Student: How does a binder cover exposed aromatic and aliphatic side chains while also satisfying the charges scattered among them? That is the problem at this mostly helical site on an alpha/beta fold hydrolase from Streptomycetaceae.

The target sequence is: MTDLYCFPHSGGFSYQFRALGQVIAPLSPRPVDYPKVGARDGSPEGVGDFVRRWLASCDGVDFGGACLYGQSLGGLMAFEAAVQLEQRGTPAAGVVIAAALPFSHSAMPRLDYELCSQEELLDWSFGTVQGREPSGAEREVFRWLSPRLRRDLRMYAGYTPDGRLDLTPALVLQATGDRVCPPPTQHYWAERISRLDWREIDAGHLFHMDAPAVTAAAVRDWRST

The starting minibinder, 91 residues long, is: MVEVEEIKNKEKIREYGEYLDEKLLKAVINMLVKEGLDITDEDYEEFKKMLDTPEGKAELLVKLLYFMFGMGMQEEQVELVNYLEKKKEEK

Folding the sequences together gives this model.
């Protein structure tokens, strides 16, 4: 079994990788938790800071035998982690960058995500990202989920990849229905990744949750090549 | 075993809500906070007040189930509903 460290999308929770985990054998998912909003030591200043702290917490992990996966913001996290691992001389066995472009290259509306209204966040989270209206239940609970979303979107908006991957094989996975990071995303990543493959699937932005079987098939196909 | 679709049934939500008490509320909220939900002390006190009426209990149960849904905790939703069904059967 190969461990697969999975970085969530903005506002996401580790439990949202359960569906992918049920269908991606022989890869064994290890979802990464982003810290609680307001935790004294768990409020990273950005993607680079979070990844540095996360890697420090992974003492004893053999990343040479493990893969990284990241969705959206998590794709930037996974890229940054792979870069820091290369710089340490311990490159990961592979990295999957799913549905990811930096904010500057994305279709994200230009909002101050810390200060924008709840309705603007709702419209982005369901309308833009998922192409649907929230259910009454999703709307009701959103105010308790949105602080994490705001924190994560701040990290997303503040990160510009500035490293390179020369050793780590990478898969760029993109979706035809992605309204945040629409294809072609591979052109952005090709400028900074030497060993790059890419796949396109028929899905939306959050395909790790919404199309886990197709996602898993693309990852396994890449691993077997 | 109670299926996730049954959380949409208002009559069943009202039935299960009758078995929601402060001890269970605290246990569920502690689990959700441990897993990253940002519930303040003020929020918790508001939830406790919802236990004062049958309508409030039903609304609170819906809220708890949808917290779990939004966090990807579908197995935990089923566990809560099964627990409430068991409490109903013990009566």
């Amino acid at each position: 079994m190969t461990d697969l460290y999975c970085f969530p999308h903005s506002g996401g929770f580790s439990y949202q990788f359960r569906a992918l985990g049920q269908v991606i054998a022989p890869l064994s998912p290890r979802p990464v938790d982003y810290p609680k909003v307001g935790a004294r030591d768990g409020s990273p200043e950005g993607v680079g800071d979070f990844v540095r702290r996360w890697l420090a917490s992974c003492d004893g992990v053999d990343f040479g035998g493990a893969c990284l996966y990241g969705q959206s913001l998590g794709g930037l996290m996974a890229f940054e982690a792979a870069v820091q691992l290369e710089q340490r001389g311990t490159p990961a066995a592979g990295v999957v960058i799913a549905a990811a472009l930096p904010f500057s290259h994305s279709a994200m509306p230009r909002l101050d995500y810390e200060l924008c209204s709840q309705e603007e966040l709702l419209d982005w989270s369901f309308g833009t990202v998922q192409g649907r209206e929230p259910s009454g239940a999703e709307r009701e609970v959103f105010r308790w989920l949105s602080p994490r979303l705001r924190r994560d979107l701040r990290m997303y908006a503040g990160y510009t990849p500035d490293g390179r991957l020369d050793l780590t094989p990478a898969l760029v996975l993109q979706a035809t229905g992605d309204r945040v990071c629409p294809p072609p995303t591979q052109h952005y990543w090709a400028e900074r990744i030497s060993r790059l493959d890419w796949r396109e699937i028929d899905a939306g932005h959050l395909f790790h949750m919404d199309a886990p079987a197709v996602t898993a098939a693309a990852v396994r196909d890449w691993r077997s090549t | 075993m109670v299926e996730v679709e049954e959380i949409k049934n208002k009559e069943k939500i009202r039935e299960y809500g009758e078995y929601l008490d402060e001890k269970l509320l605290k246990a569920v909220i502690n689990m959700l906070v441990k897993e990253g939900l940002d519930i303040t002390d003020e929020d918790y006190e508001e939830f406790k007040k919802m236990l004062d009426t049958p309508e409030g209990k039903a609304e609170l149960l819906v809220k708890l189930l949808y917290f779990m849904f939004g966090m990807g905790m579908q197995e935990e939703q089923v566990e809560l509903v099964n627990y409430l069904e068991k409490k109903k059967e013990e009566k």

Tutor: It needs nonpolar surfaces that fit, and partners for any polar groups it buries. Every structure and binding outcome here is computed, with nothing measured. Each mutant is made from the baseline, the best design so far, and compared with it. Residues belong to the binder unless I assign them to the target.

Student: Is binding gained or reduced with p.Gly70Asn, p.Met71Ala and p.Gln74Ile together?

Tutor: Greatly reduced, in the prediction. In the baseline, the Gly70 backbone hydrogen-bonds to target Gln16, Met71 rests against target Phe13, and Gln74 has no steady partner. Alanine may leave that ring uncovered, but the mutant cannot be placed reliably, and no substitution can be singled out.

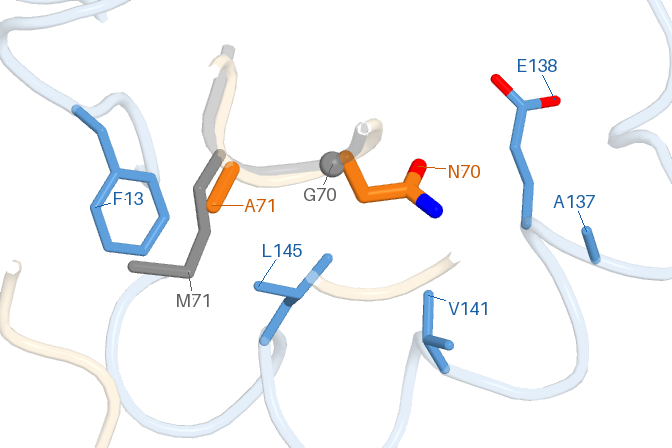
p.Gly70Asn and p.Met71Ala are laid onto the earlier pose near target Phe13, Glu138 and Leu145, with old side chains gray, new ones orange and target residues blue. These views use one predicted model apiece and draw its polar contacts as dashes; a bond that most other predictions lack is treated as absent in the text.

Student: What would you expect p.Phe67Met to do to binding, if anything?

Tutor: Probably strengthen it, so this becomes the baseline. Methionine keeps phenylalanine's contacts with target Val141 and Trp144, while Asp38 gains a backbone-to-backbone hydrogen bond with that tryptophan and contact with target Pro147. A flexible chain in place of a rigid ring may let the Asp38 loop settle closer.

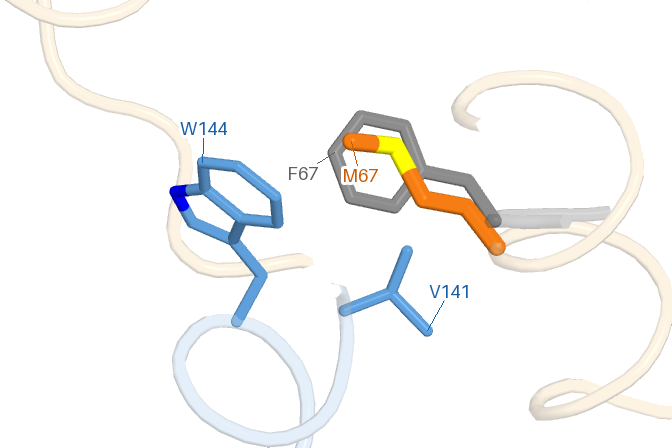
p.Phe67Met is shown beside target Val141 and Trp144.

Student: Should I expect p.Glu35Met, p.Leu37Phe and p.Glu75Asp to leave binding intact, or change it?

Tutor: Expect a large change for the worse, with no dependable pose. Methionine cannot reproduce Glu35's hydrogen bond to target Tyr15. Phenylalanine may crowd target Trp144 and Leu145, where Leu37 sits, and aspartate may be too short for Glu75's salt bridge to target Arg18. Any of these could contribute.

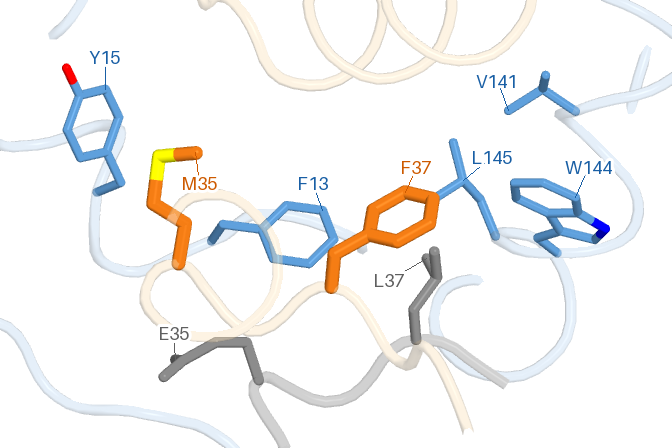
p.Leu37Phe and p.Glu35Met appear with target Tyr15, Trp144 and Leu145.

Student: What's the verdict on p.Phe69Tyr?

Tutor: Favourable: predicted binding improves, and the substitution joins the baseline. Tyrosine adds a hydroxyl, but both rings only graze target Glu138, so the contacts don't explain the gain.

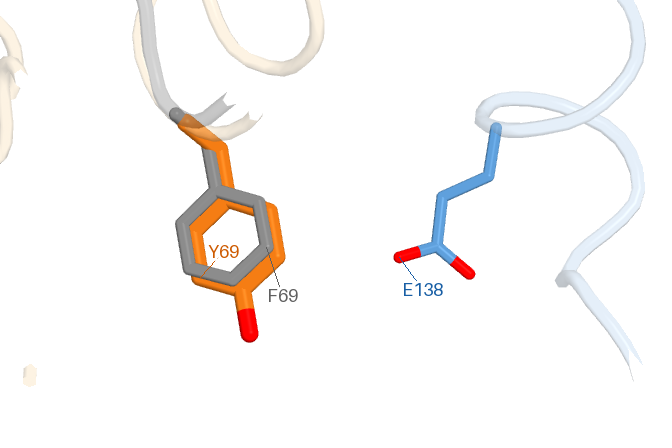
p.Phe69Tyr is shown near target Glu138.

Student: Does binding survive p.Leu25Ile, p.Met71Leu and p.Asn82Glu intact?

Tutor: No, it is predicted to weaken sharply. Leu71 meets target Phe13 as methionine does, and positions 25 and 82 have no steady target contact before or after. Glu75 stops packing against target Arg18, but that hardly explains so large a drop.

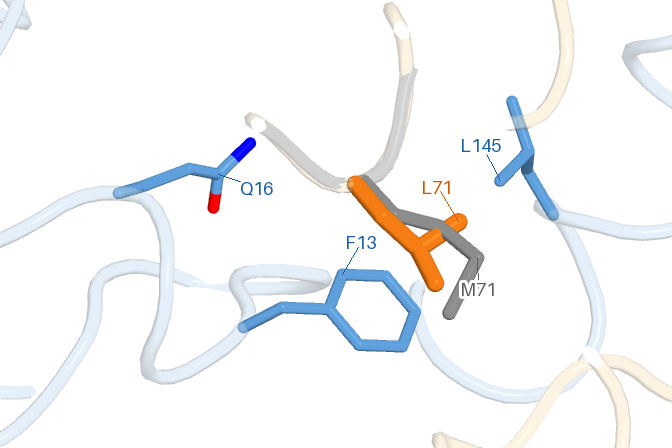
p.Met71Leu appears with target Phe13, Gln16 and Leu145.

Student: Summarise the binding consequence of p.Glu59Asn, p.Met71Tyr and p.Met73Ile.

Tutor: Much reduced binding is predicted, and the pose is uncertain. Asparagine removes a negative charge near target Glu140, which sounds helpful. However, Met71 and Met73 lie against target Phe13 and Tyr15 respectively, and stiffer replacements may fit those rings poorly.

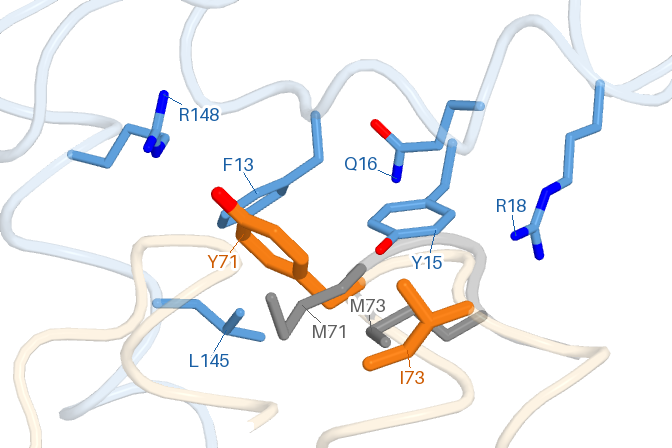
p.Met71Tyr and p.Met73Ile are laid onto the earlier pose beside target Phe13 and Tyr15.

Student: Is binding gained or reduced with p.Asp38Met, p.Asp43Val and p.Met73Val?

Tutor: Heavily reduced, as computed, with no trustworthy placement. In the baseline, Asp38 touches target Pro147, Met73 touches target Tyr15, and Asp43 both contacts and hydrogen-bonds to target Trp144. Valine's side chain cannot accept that bond, which is one possible cause among the three substitutions.

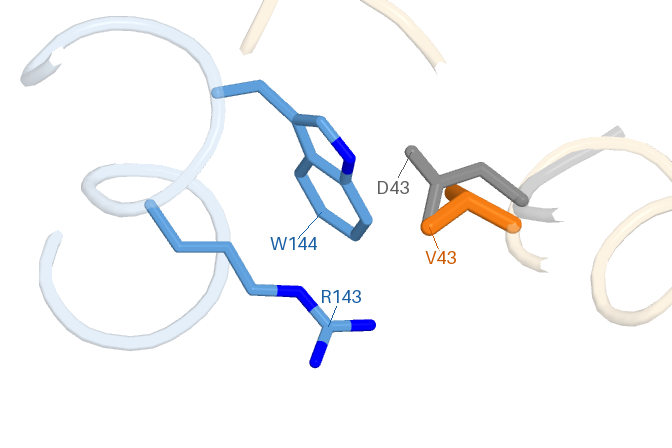
p.Asp43Val is laid onto the earlier pose near target Arg143 and Trp144.

Student: What would you expect p.Tyr66Ala to do to binding strength?

Tutor: Probably next to nothing, and the baseline keeps tyrosine. Alanine loses contact with target Glu138 but still reaches target Ala137 and Val141, suggesting that the ring adds little here.

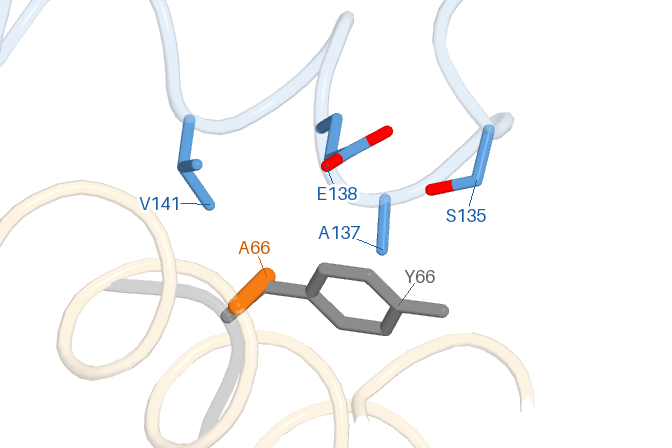
p.Tyr66Ala is shown with target Ala137, Glu138 and Val141.

Student: Should I expect p.Asp38Pro, p.Phe47Val and p.Glu76Pro to preserve binding, or change it?

Tutor: Change it, much for the worse, by prediction. No convincing pose emerges. Asp38 normally meets target Pro147, Phe47 leans on target Trp144, and Glu76 forms a salt bridge with target Arg18. The mutant shrinks a nonpolar side chain and removes a paired charge, while proline, lacking a backbone NH, could disturb both loop and helix.

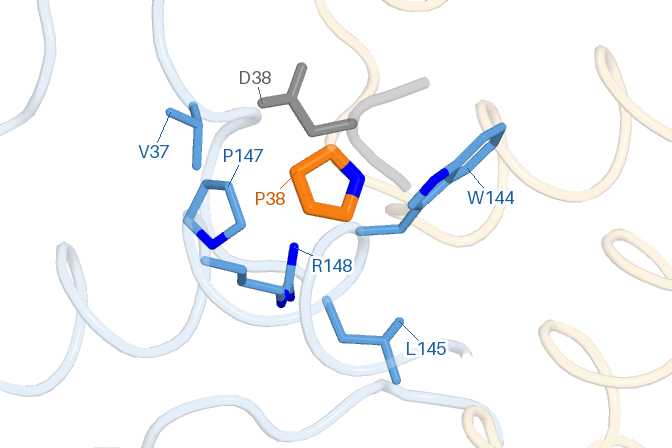
p.Asp38Pro appears beside target Trp144 and Pro147.

Student: What's the verdict on p.Met67Val?

Tutor: Unfavourable, with weaker predicted binding, so methionine stays. Valine still touches target Val141 and Trp144, and Lys63 gains contact with that tryptophan. Since phenylalanine, methionine and valine all reach the same partners, methionine's advantage may lie in combining length with flexibility.

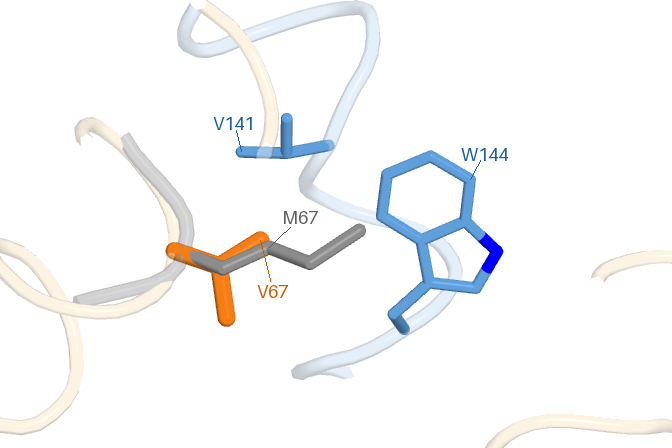
p.Met67Val is shown beside target Val141 and Trp144.

Student: Does binding survive p.Asp43Val, p.Met71Leu and p.Met73Phe intact?

Tutor: No, modelled binding weakens greatly, and the binder's position is unresolved. The mutant gives up Asp43's hydrogen-bonding group at target Trp144 and reshapes the side chains facing target Phe13 and Tyr15. Both p.Asp43Val and p.Met71Leu recur from earlier poor mutants, but neither is isolated.

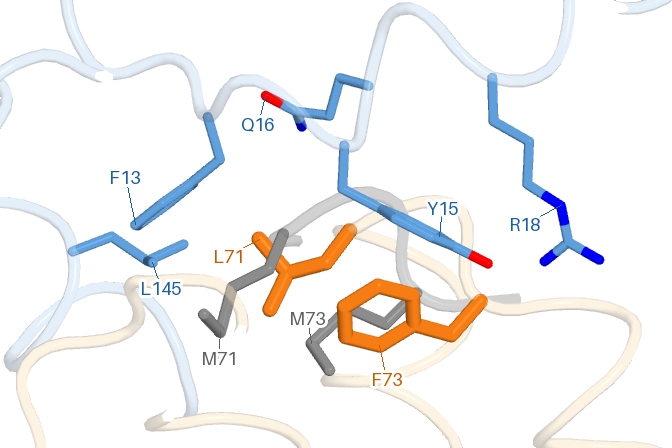
p.Met71Leu and p.Met73Phe appear with target Phe13 and Tyr15.

Student: Summarise the binding consequence of p.Gln74Glu.

Tutor: Essentially unaltered binding is predicted, and the baseline stands. Neither side chain steadily contacts the target, so the new charge presumably has little to act on.

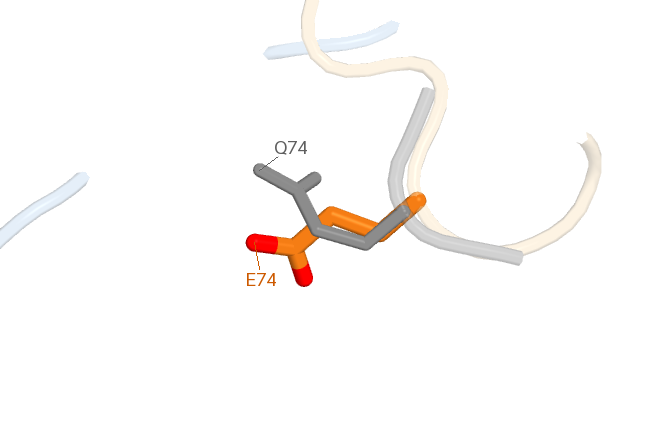
p.Gln74Glu is shown with no target residue close enough to draw.

Student: Is binding gained or reduced with p.Lys34Tyr, p.Met73Val and p.Glu76Asn?

Tutor: Reduced by a wide margin, in a prediction that yields no reliable pose. Lys34 only brushes target Lys36. Shortening Met73 at target Tyr15, or neutralising Glu76 opposite target Arg18, seems a likelier cause, though their effects cannot be separated.

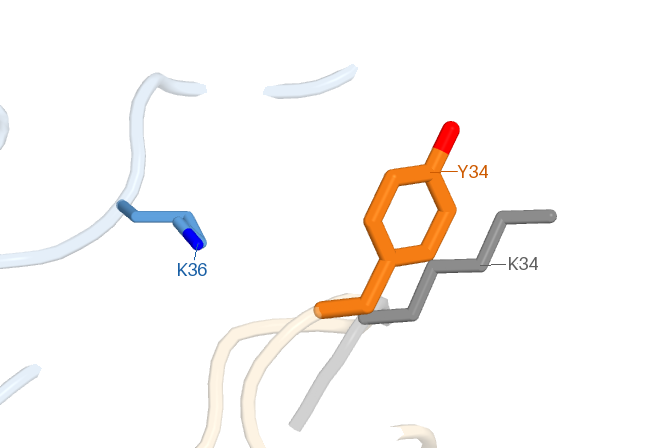
p.Lys34Tyr is shown near target Lys36.

Student: What would you expect p.Glu6Asp, p.Gly70Leu and p.Gln77Met to do to binding?

Tutor: Probably strengthen it, and all three enter the baseline. Leu70 keeps glycine's backbone hydrogen bond to target Gln16 and adds packing against target Phe126, Glu138 and Leu145. Positions 6 and 77 have no steady target contact either way. Filling a largely nonpolar space with leucine is thus the plausible explanation, although no mutant isolates it.

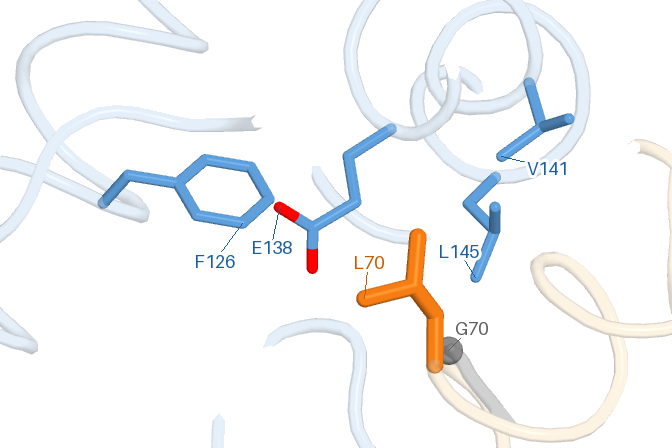
p.Gly70Leu appears among target Phe126, Glu138, Val141 and Leu145.

Student: Should I expect p.Asp38Phe to leave binding intact, or change it?

Tutor: Expect it to stay about the same, so aspartate remains. Phenylalanine adds contact with target Val37 while retaining the contact with target Pro147 and the backbone hydrogen bond to target Trp144. The backbone may matter more here than the side chain.

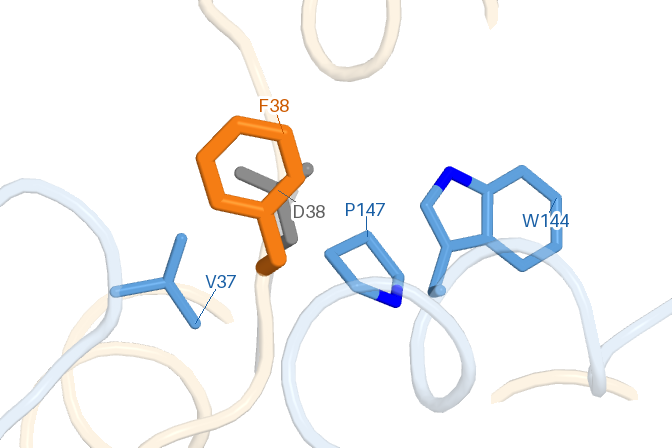
p.Asp38Phe is shown with target Val37, Trp144 and Pro147.

Student: What's the verdict on p.Ile39Leu?

Tutor: Unfavourable, with far weaker predicted binding. Both isomers touch target Trp144, but Asp38 loses its backbone bond to that residue and its contact with target Pro147, and Glu35 loses its hydrogen bond to target Tyr15. A new salt bridge from Glu46 to target Arg143 apparently cannot compensate, nor can new contacts from Asp38 to target Val37 and Lys63 to target Trp144. Moving one methyl branch may shift the whole loop.

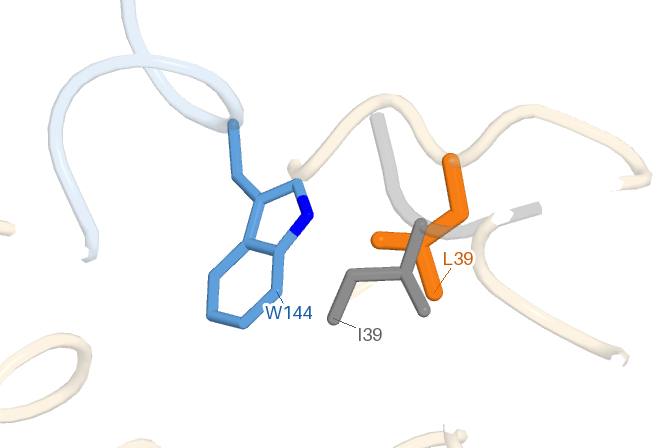
p.Ile39Leu is shown beside target Trp144.

Student: Which design comes out best overall?

Tutor: The one carrying p.Glu6Asp, p.Phe67Met, p.Phe69Tyr, p.Gly70Leu and p.Gln77Met. Its predicted binding is far better than the starting design's, and its interface is modelled with confidence.

Its sequence is: MVEVEDIKNKEKIREYGEYLDEKLLKAVINMLVKEGLDITDEDYEEFKKMLDTPEGKAELLVKLLYMMYLMGMQEEMVELVNYLEKKKEEK

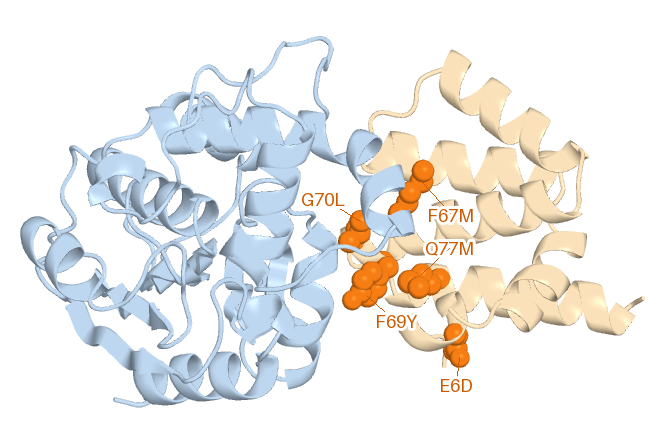
The final complex shows the target in pale blue and the binder in pale orange, with side chains that differ from the start as orange spheres.

Student: So what does this target want from a binder?

Tutor: The predictions favour nonpolar side chains around target Trp144, supplied by Leu37, Ile39, Phe47 and Met67, with hydrogen bonds from Asp43 and the Asp38 backbone. Single substitutions give the clearest preferences: isoleucine over leucine at 39, methionine over phenylalanine or valine at 67 and, for unclear reasons, tyrosine over phenylalanine at 69.

Grouped substitutions suggest, less firmly, leucine at 70 to reach target Phe126 and Leu145, and flexible methionines at 71 and 73 against target Phe13 and Tyr15. The favoured design also matches the polar groups, pairing Glu35 with target Tyr15, Asp43 with target Arg143, Lys63 with target Glu140, and Glu75 and Glu76 with target Arg18.

The predictions tolerate phenylalanine at 38, alanine at 66 and glutamate at 74. They argue against disturbing the loop beside target Trp144, replacing several contacting residues at once, or assuming that a chemically similar side chain will fit equally well.